# Side-chain swaps in a minibinder against an Azonexaceae nucleotidyltransferase family protein

The binder covers a surface made largely of loops and short stretches of helix on its target, a nucleotidyltransferase family protein from Azonexaceae. This surface offers nonpolar side chains for packing and exposed backbone for hydrogen bonding. None of these binders has been made or assayed; all structures and binding effects are predictions.

Target sequence: MKAPSERVAYGLPLSDLKRILAVLAQEPAIRRVILFGSRAKWNFRNGSDIDLCLEAPALDPGKVSRLASDLDDLLLPWKIDLILRHEIQHPGLVDHIQRVGIPLVIGMAAAQ

Starting binder, a helical protein of 78 residues: QTEYEQIKEAMDFRANNIEKYLKTEDEELKKKLISVAKKMYKKFPKNIQAISMLAFVYVIVDDEEKAAYYEEELKKLN

Predicted complex (target, then binder):
């Protein structure tokens, strides 16, 4: 099997996706990472943000800023927006994520 | 069982088994990953999650031609 870094999903090289997931995997309170927004709908441009919903009911909200900073340190060319599933107030956003959200496989980062 | 529940179960199956596939390259697991995702696409051909799951499985199993095909099918829904 060829190296995963040659594959692209949602306009993202698989190697970059794995790097993102590896950062998030360091936080055991995160149970799932859900891609949503334009990339999940395949309606994105090359520079579109990466919108991630974290299923992490036990995660201290203050830690989201630290995760965002760790992701920024990857120096990827896209802005990564994080939200906590249990803190979403807008029913329309919940519906959007339920209808188009794509679970990203955290274990994939460990499989290298 | 609703469309939502069927799609969710298939996505959970994918999530629980992709790491194992990447580590082992087991052919029977490859076939099952494709089969489950393909079944959801056939049942719900306009469901974004079903098409996306199938496209992603084809990326993971390194079938570039089929991955590109289903990524194009996703674009048609927008």
């Amino acid at each position: 099997m060829k190296a995963p870094s040659e594959r692209v999903a949602y306009g993202l090289p698989l190697s970059d996706l794995k790097r993102i997931l590896a950062v998030l995997a360091q936080e055991p309170a995160i149970r799932r990472v859900i891609l949503f927004g334009s990339r999940a709908k395949w309606n994105f441009r090359n520079g579109s943000d990466i919108d991630l919903c974290l299923e992490a009911p036990a995660l201290d909200p203050g830690k989201v800023s630290r995760l965002a900073s760790d992701l920024d340190d990857l120096l990827l060319p896209w802005k990564i927006d994080l939200i906590l599933r249990h803190e979403i107030q807008h029913p329309g956003l919940v519906d959007h994520i339920q209808r188009v959200g794509i679970p990203l496989v955290i274990g994939m980062a460990a499989a290298q | 069982q609703t469309e939502y529940e069927q799609i969710k179960e298939a996505m959970d199956f994918r999530a629980n088994n992709i790491e194992k596939y990447l580590k082992t390259e087991d052919e029977e697991l490859k076939k099952k990953l494709i089969s489950v995702a393909k079944k959801m696409y056939k049942k719900f051909p306009k469901n974004i999650q079903a098409i996306s799951m199938l496209a992603f499985v084809y990326v993971i199993v390194d079938d570039e031609e089929k991955a590109a095909y289903y990524e194009e099918e996703l674009k048609k829904l927008n």

Binder helix 1 lies along the target from Pro103 to Ala111. Helix 3 spans the target segments Gln98 to Ile102 and Arg7 to Tyr10, while helix 4 rests on target Trp42. Each design makes one swap in the baseline, the best binder so far, and is compared with it.

## Design 1: A15V

Ala15, in binder helix 1, only grazes target Val105. The A15V variant is assessed here, and its predicted binding is far stronger than that of the starting binder. Val15 packs against target Pro103, while binder Ile48 loses contact with target Val100. The larger, branched side chain probably fills space that alanine leaves empty. This design becomes the baseline.

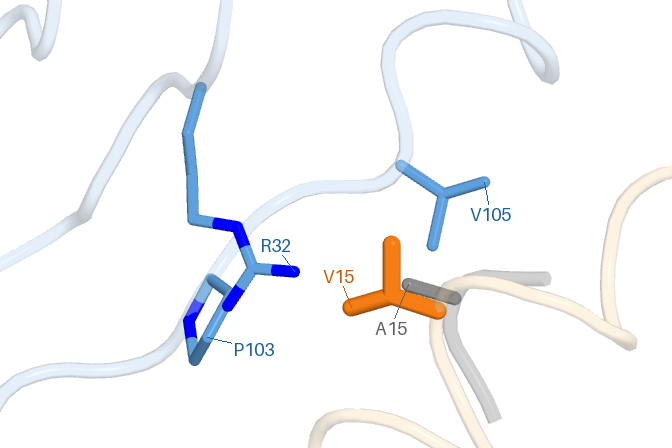
A15V with target Arg32, Pro103 and Val105, showing the old side chain in gray, the new one in orange and target residues in blue. Each close-up shows one of several predicted models, with close polar atoms joined by dashes; a bond that most other predictions lack is treated as absent in the text.

## Design 2: E19H

Glu19, a turn further along binder helix 1, lies against target Gly107. Introduced into the baseline, E19H produces a large loss in predicted binding. His19 still meets Gly107, and binder Ile48 and Asn78 gain packing with target Val100 and Lys41, respectively. These contacts do not explain the loss. Glu19 is retained.

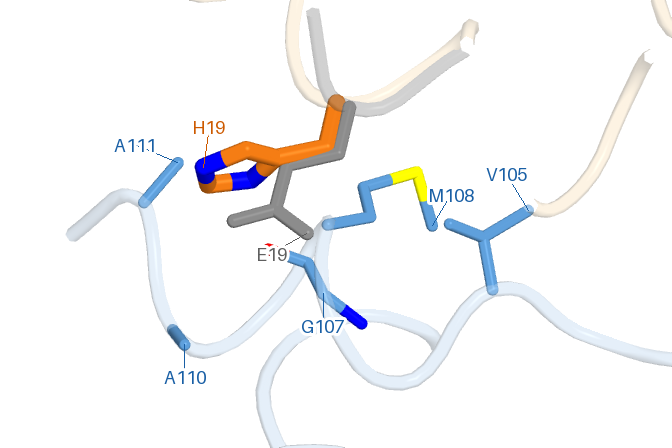
E19H with target Val105, Gly107, Met108 and Ala111.

## Design 3: D62A

Asp62, in the binder loop after helix 3, rests against target Arg7. In short, D62A likely leaves binding unchanged. Ala62 only brushes target Lys2 and Arg7, and binder Val59 loses its packing with target Val8. The acidic side chain appears to add little, despite its basic neighbors. The swap is not carried forward.

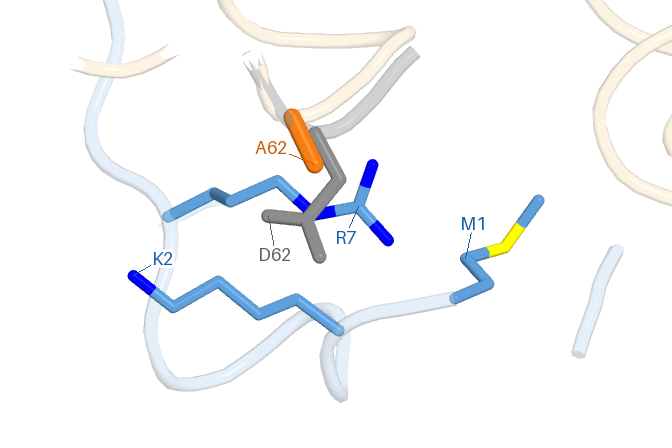
D62A with target Met1, Lys2 and Arg7.

## Design 4: E19P

Binder Glu19, which contacts target Gly107 from helix 1, is replaced by proline. The predicted effect of E19P on binding is positive. Pro19 packs against both target Val105 and Gly107. Binder Ile48 gains contact with target Lys41 and Val100, although binder Ser52 loses its hydrogen bond to target Tyr10. Proline usually strains a helix, but its compact, nonpolar ring may suit this close approach to the target. E19P joins A15V in the baseline.

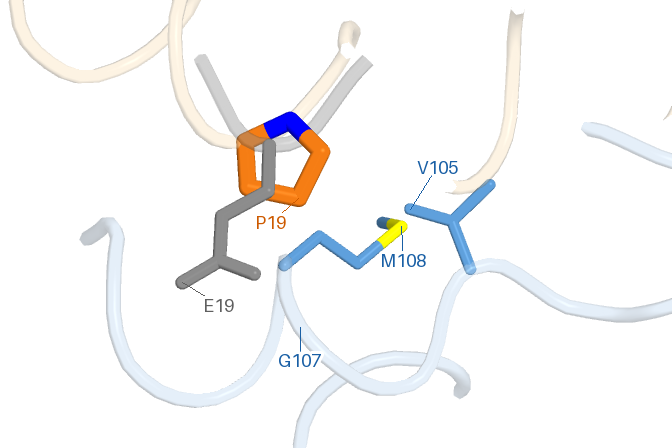
E19P with target Val105, Gly107 and Met108.

## Design 5: N78L

Asn78, the binder's last residue, hydrogen-bonds to the backbone of target Lys41 and Trp42. If the binder acquires N78L, the complex is expected to be far less stable. Leu78 lies against target Trp42 and Asn43 without those bonds, and binder Ile48 parts from target Lys41. Leucine is similar in size but has no side-chain amide, which suggests that packing cannot replace polar bonding to this loop. Asn78 stays.

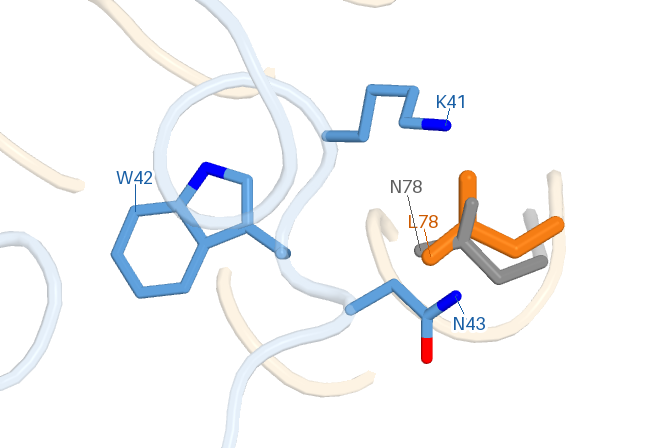
N78L with target Lys41, Trp42 and Asn43.

## Design 6: S52N

Ser52, in binder helix 3, sits against target Ile102. For the S52N variant, modelled binding is stronger than that of the baseline. Asn52 keeps that contact and hydrogen-bonds to target Trp42 and the backbone of target Ala40. Binder Gln49 gains a bond to the backbone of target Arg99, and binder Asn78 meets target Asn43. The longer amide probably reaches partners that serine cannot. The baseline becomes A15V/E19P/S52N.

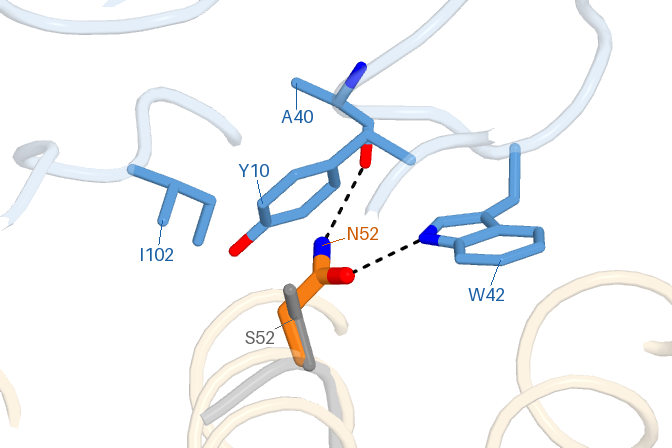
S52N with target Tyr10, Ala40, Trp42 and Ile102.

## Design 7: M11Y

Met11, in binder helix 1, leans on target Pro103. Placed in the baseline, M11Y produces no net change in computed binding. Tyr11 covers target Ile102 as well as Pro103. However, binder Asp12 loses its salt bridge to target Arg32, binder Val15 leaves Pro103, and binder Gln49 loses its bond to target Arg99. The ring's broader packing may offset these losses. Met11 is kept.

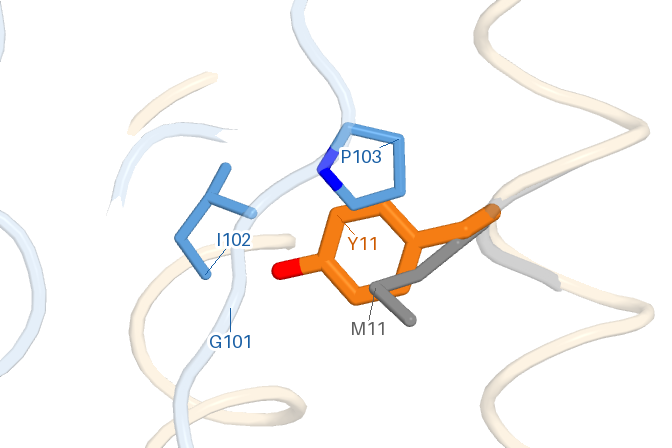
M11Y with target Gly101, Ile102 and Pro103.

## Design 8: M11R

Binder Met11, packed against target Pro103, now becomes arginine. In brief, M11R is predicted to bind far worse. Arg11 still touches Pro103 but brings a positive charge close to target Arg32. Binder Asp12 and Val15 lose the same contacts as with tyrosine, while binder Val59 gains one with target Val8. Because tyrosine is tolerated, charge repulsion is the likelier cause. The swap is dropped.

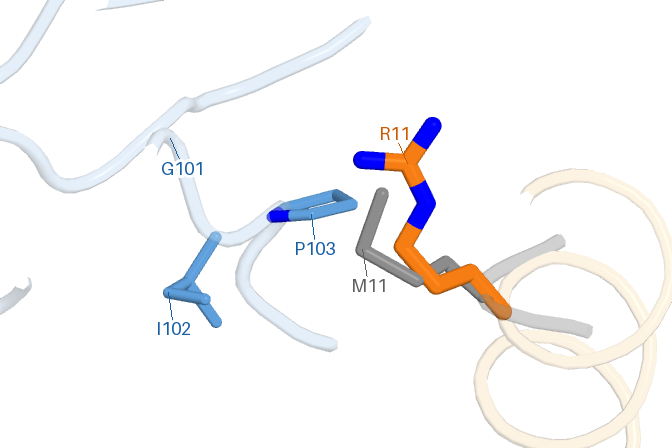
M11R with target Gly101, Ile102 and Pro103.

## Design 9: K75W

Lys75, in binder helix 4, lies against target Trp42. The computed effect of K75W on binding is neutral. Trp75 keeps that contact and extends to target Asn43 and Phe44. The wider coverage seems to add little, perhaps because it falls at the rim of the interface. The baseline is unchanged.

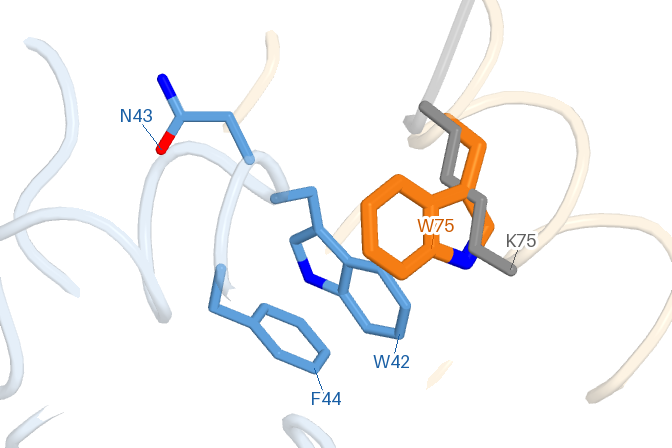
K75W with target Trp42, Asn43 and Phe44.

## Design 10: V15T

Val15, in binder helix 1, contacts target Pro103. With V15T in the binder, the complex is expected to be about as stable as before. Thr15 only skims target Val105, and the salt bridge from binder Asp12 to target Arg32 disappears. Threonine shares valine's branched shape, so shape may matter more here than the Pro103 contact itself. Val15 remains.

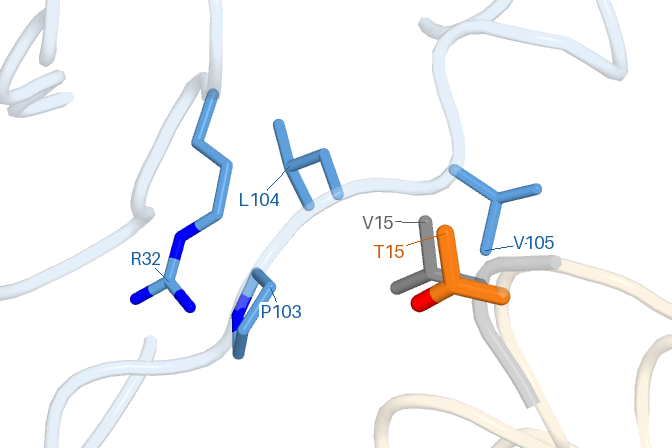
V15T with target Arg32, Pro103, Leu104 and Val105.

## Design 11: E64Q

In the baseline, Glu64 of binder helix 4 forms a salt bridge with target Lys2. The E64Q variant has predicted binding on par with that of the baseline. Uncharged Gln64 gives up the bridge and makes only marginal contact with target Ser5. The ion pair probably contributes little, as is common where water competes for the charges. The swap is not adopted.

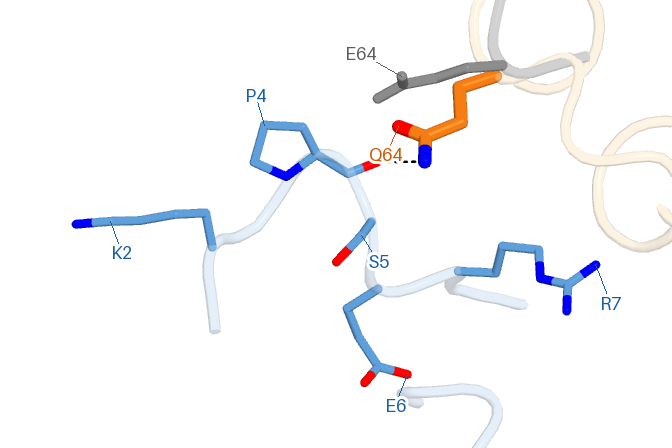
E64Q with target Lys2, Ser5 and Arg7.

## Design 12: V61A

Val61, at the end of binder helix 3, has no persistent contact with the target. Made in the baseline, V61A produces no net change in predicted binding. Ala61 also stays clear of the target, which probably explains the tolerance. Binder Glu64 loses its bridge to target Lys2 without evident cost. Val61 is retained.

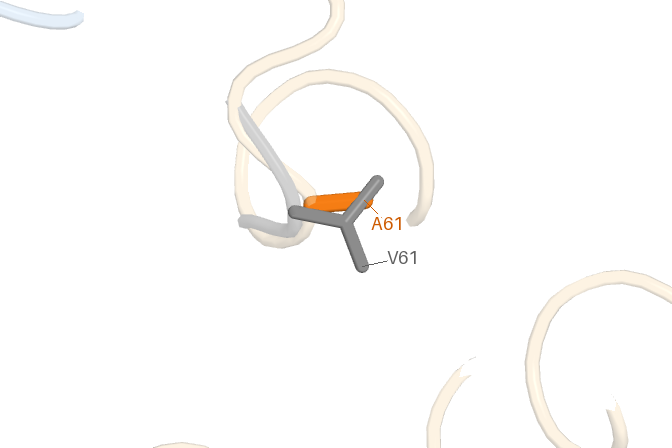
V61A, with no target residue near enough to be drawn.

## Design 13: N52Y

Binder Asn52, in helix 3, packs against target Ile102 and hydrogen-bonds to target Trp42 and the Ala40 backbone. Put briefly, the prediction for N52Y is far worse binding. The variant cannot be placed reliably on the target, so its contacts are unknown. A site that accepts serine and asparagine is plausibly too tight for an aromatic ring, which also lacks the amide's bonding geometry. Asn52 stays.

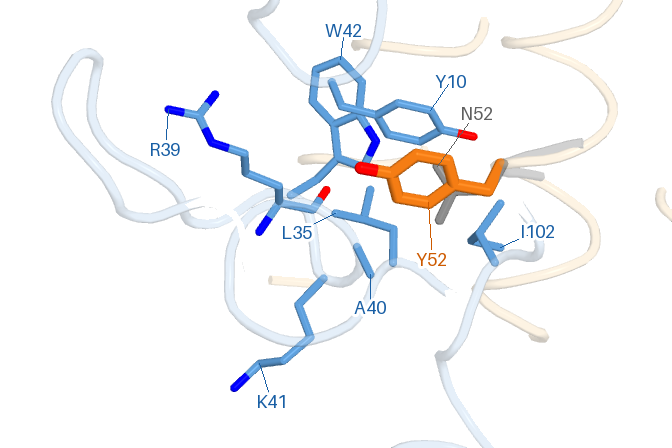
N52Y overlaid on the baseline's pose, with target Tyr10, Ala40, Trp42 and Ile102.

## Design 14: F56N

Phe56, in binder helix 3, nestles against target Ala9, Tyr10 and Met108. The modelled effect of F56N on binding is strongly negative. Asn56 hardly reaches Ala9 and Tyr10. Binder Leu22 leaves target Ala111, binder Ile60 loses its backbone hydrogen bond to target Arg7, and binder Glu64 parts from target Lys2. A new salt bridge from binder Asp62 to Arg7 does not compensate. The small, polar side chain probably leaves a central hydrophobic patch unfilled. Phe56 is kept.

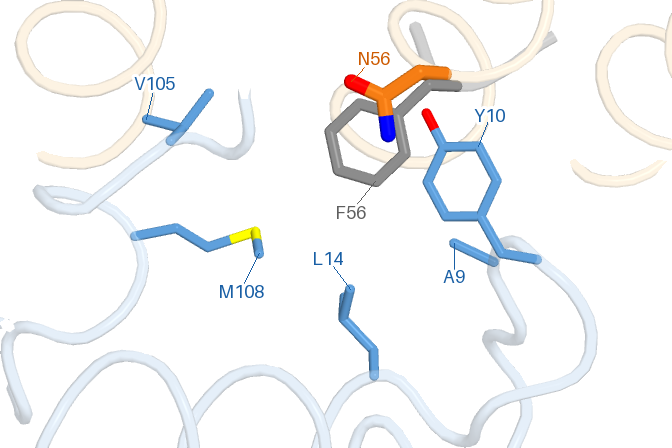
F56N with target Ala9, Tyr10, Leu14, Val105 and Met108.

## Design 15: E71Y

Glu71, in binder helix 4, rests on target Trp42. Should the binder acquire E71Y, the complex is predicted to be less stable. Tyr71 still meets Trp42, but other contacts shift. Binder Asn52 gains a hydrogen bond to target Tyr10, and binder Leu74 and Asn78 pack against target Lys41. Meanwhile, binder Leu22 and Ile48 leave target Met108 and Lys41, respectively, and binder Gln49 loses its bond to target Arg99. The bulky ring may nudge the binder into a poorer overall fit. The swap is discarded.

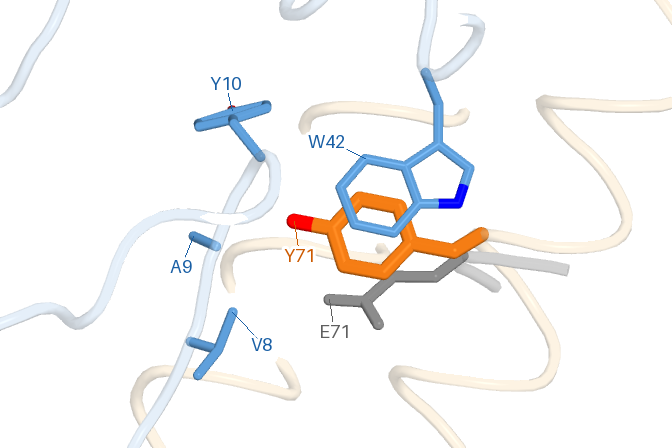
E71Y with target Val8, Ala9, Tyr10 and Trp42.

## Design 16: K75R

Binder Lys75, which touches target Trp42 from helix 4, becomes arginine. For the K75R variant, computed binding is about level with that of the baseline. Arg75 keeps the Trp42 contact, while binder Glu64 loses its bridge to target Lys2. Lysine, arginine and tryptophan all seem to supply enough surface to lie against the target's indole ring. Lys75 remains.

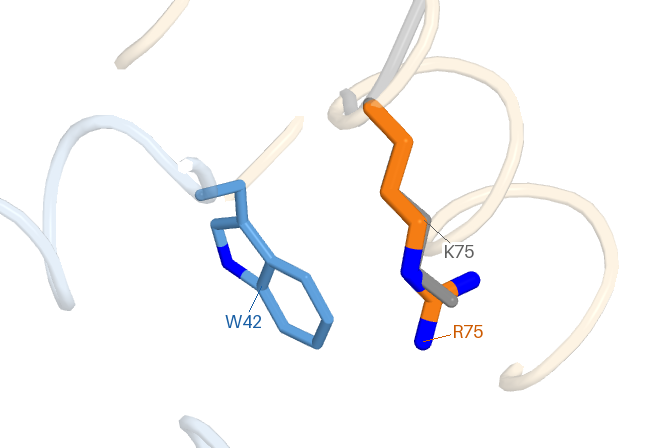
K75R with target Trp42.

## The final design and what the target favors

The best design is A15V/E19P/S52N. It is predicted to bind far better than the starting binder, and its interface is modelled with confidence.

Final sequence: QTEYEQIKEAMDFRVNNIPKYLKTEDEELKKKLISVAKKMYKKFPKNIQAINMLAFVYVIVDDEEKAAYYEEELKKLN

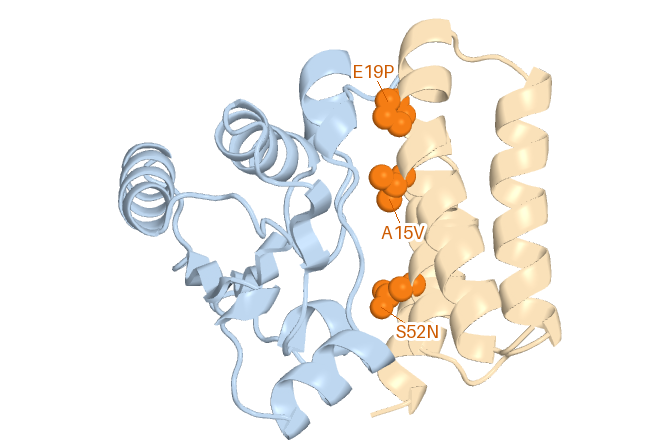
The final complex, with the target in pale blue, the binder in pale orange and the side chains of A15V/E19P/S52N as orange spheres.

The predictions favor a hydrophobic center flanked by amides that bond to the target's backbone. Binder Phe56 supplies the central aromatic ring over target Ala9, Tyr10 and Met108. Binder Asn52 and Asn78 hold the target segment from Ala40 to Trp42. Binder Gln49 bonds similarly to target Gln98, Arg99 and Gly101, although no swap tests it.

Along the target stretch from Pro103 to Gly107, the predictions favor compact side chains: valine or threonine at binder position 15 and proline at 19. Binder position 11 accepts uncharged methionine or tyrosine, and position 75 accepts several large side chains. The swaps at binder positions 61, 62 and 64 make little difference, and the salt bridges to target Lys2 and Arg32 appear dispensable.

In the binder, the predictions argue against a positive charge at 11, histidine at 19, tyrosine at 52 or 71, a small polar residue at 56, and leucine in place of the amide at 78.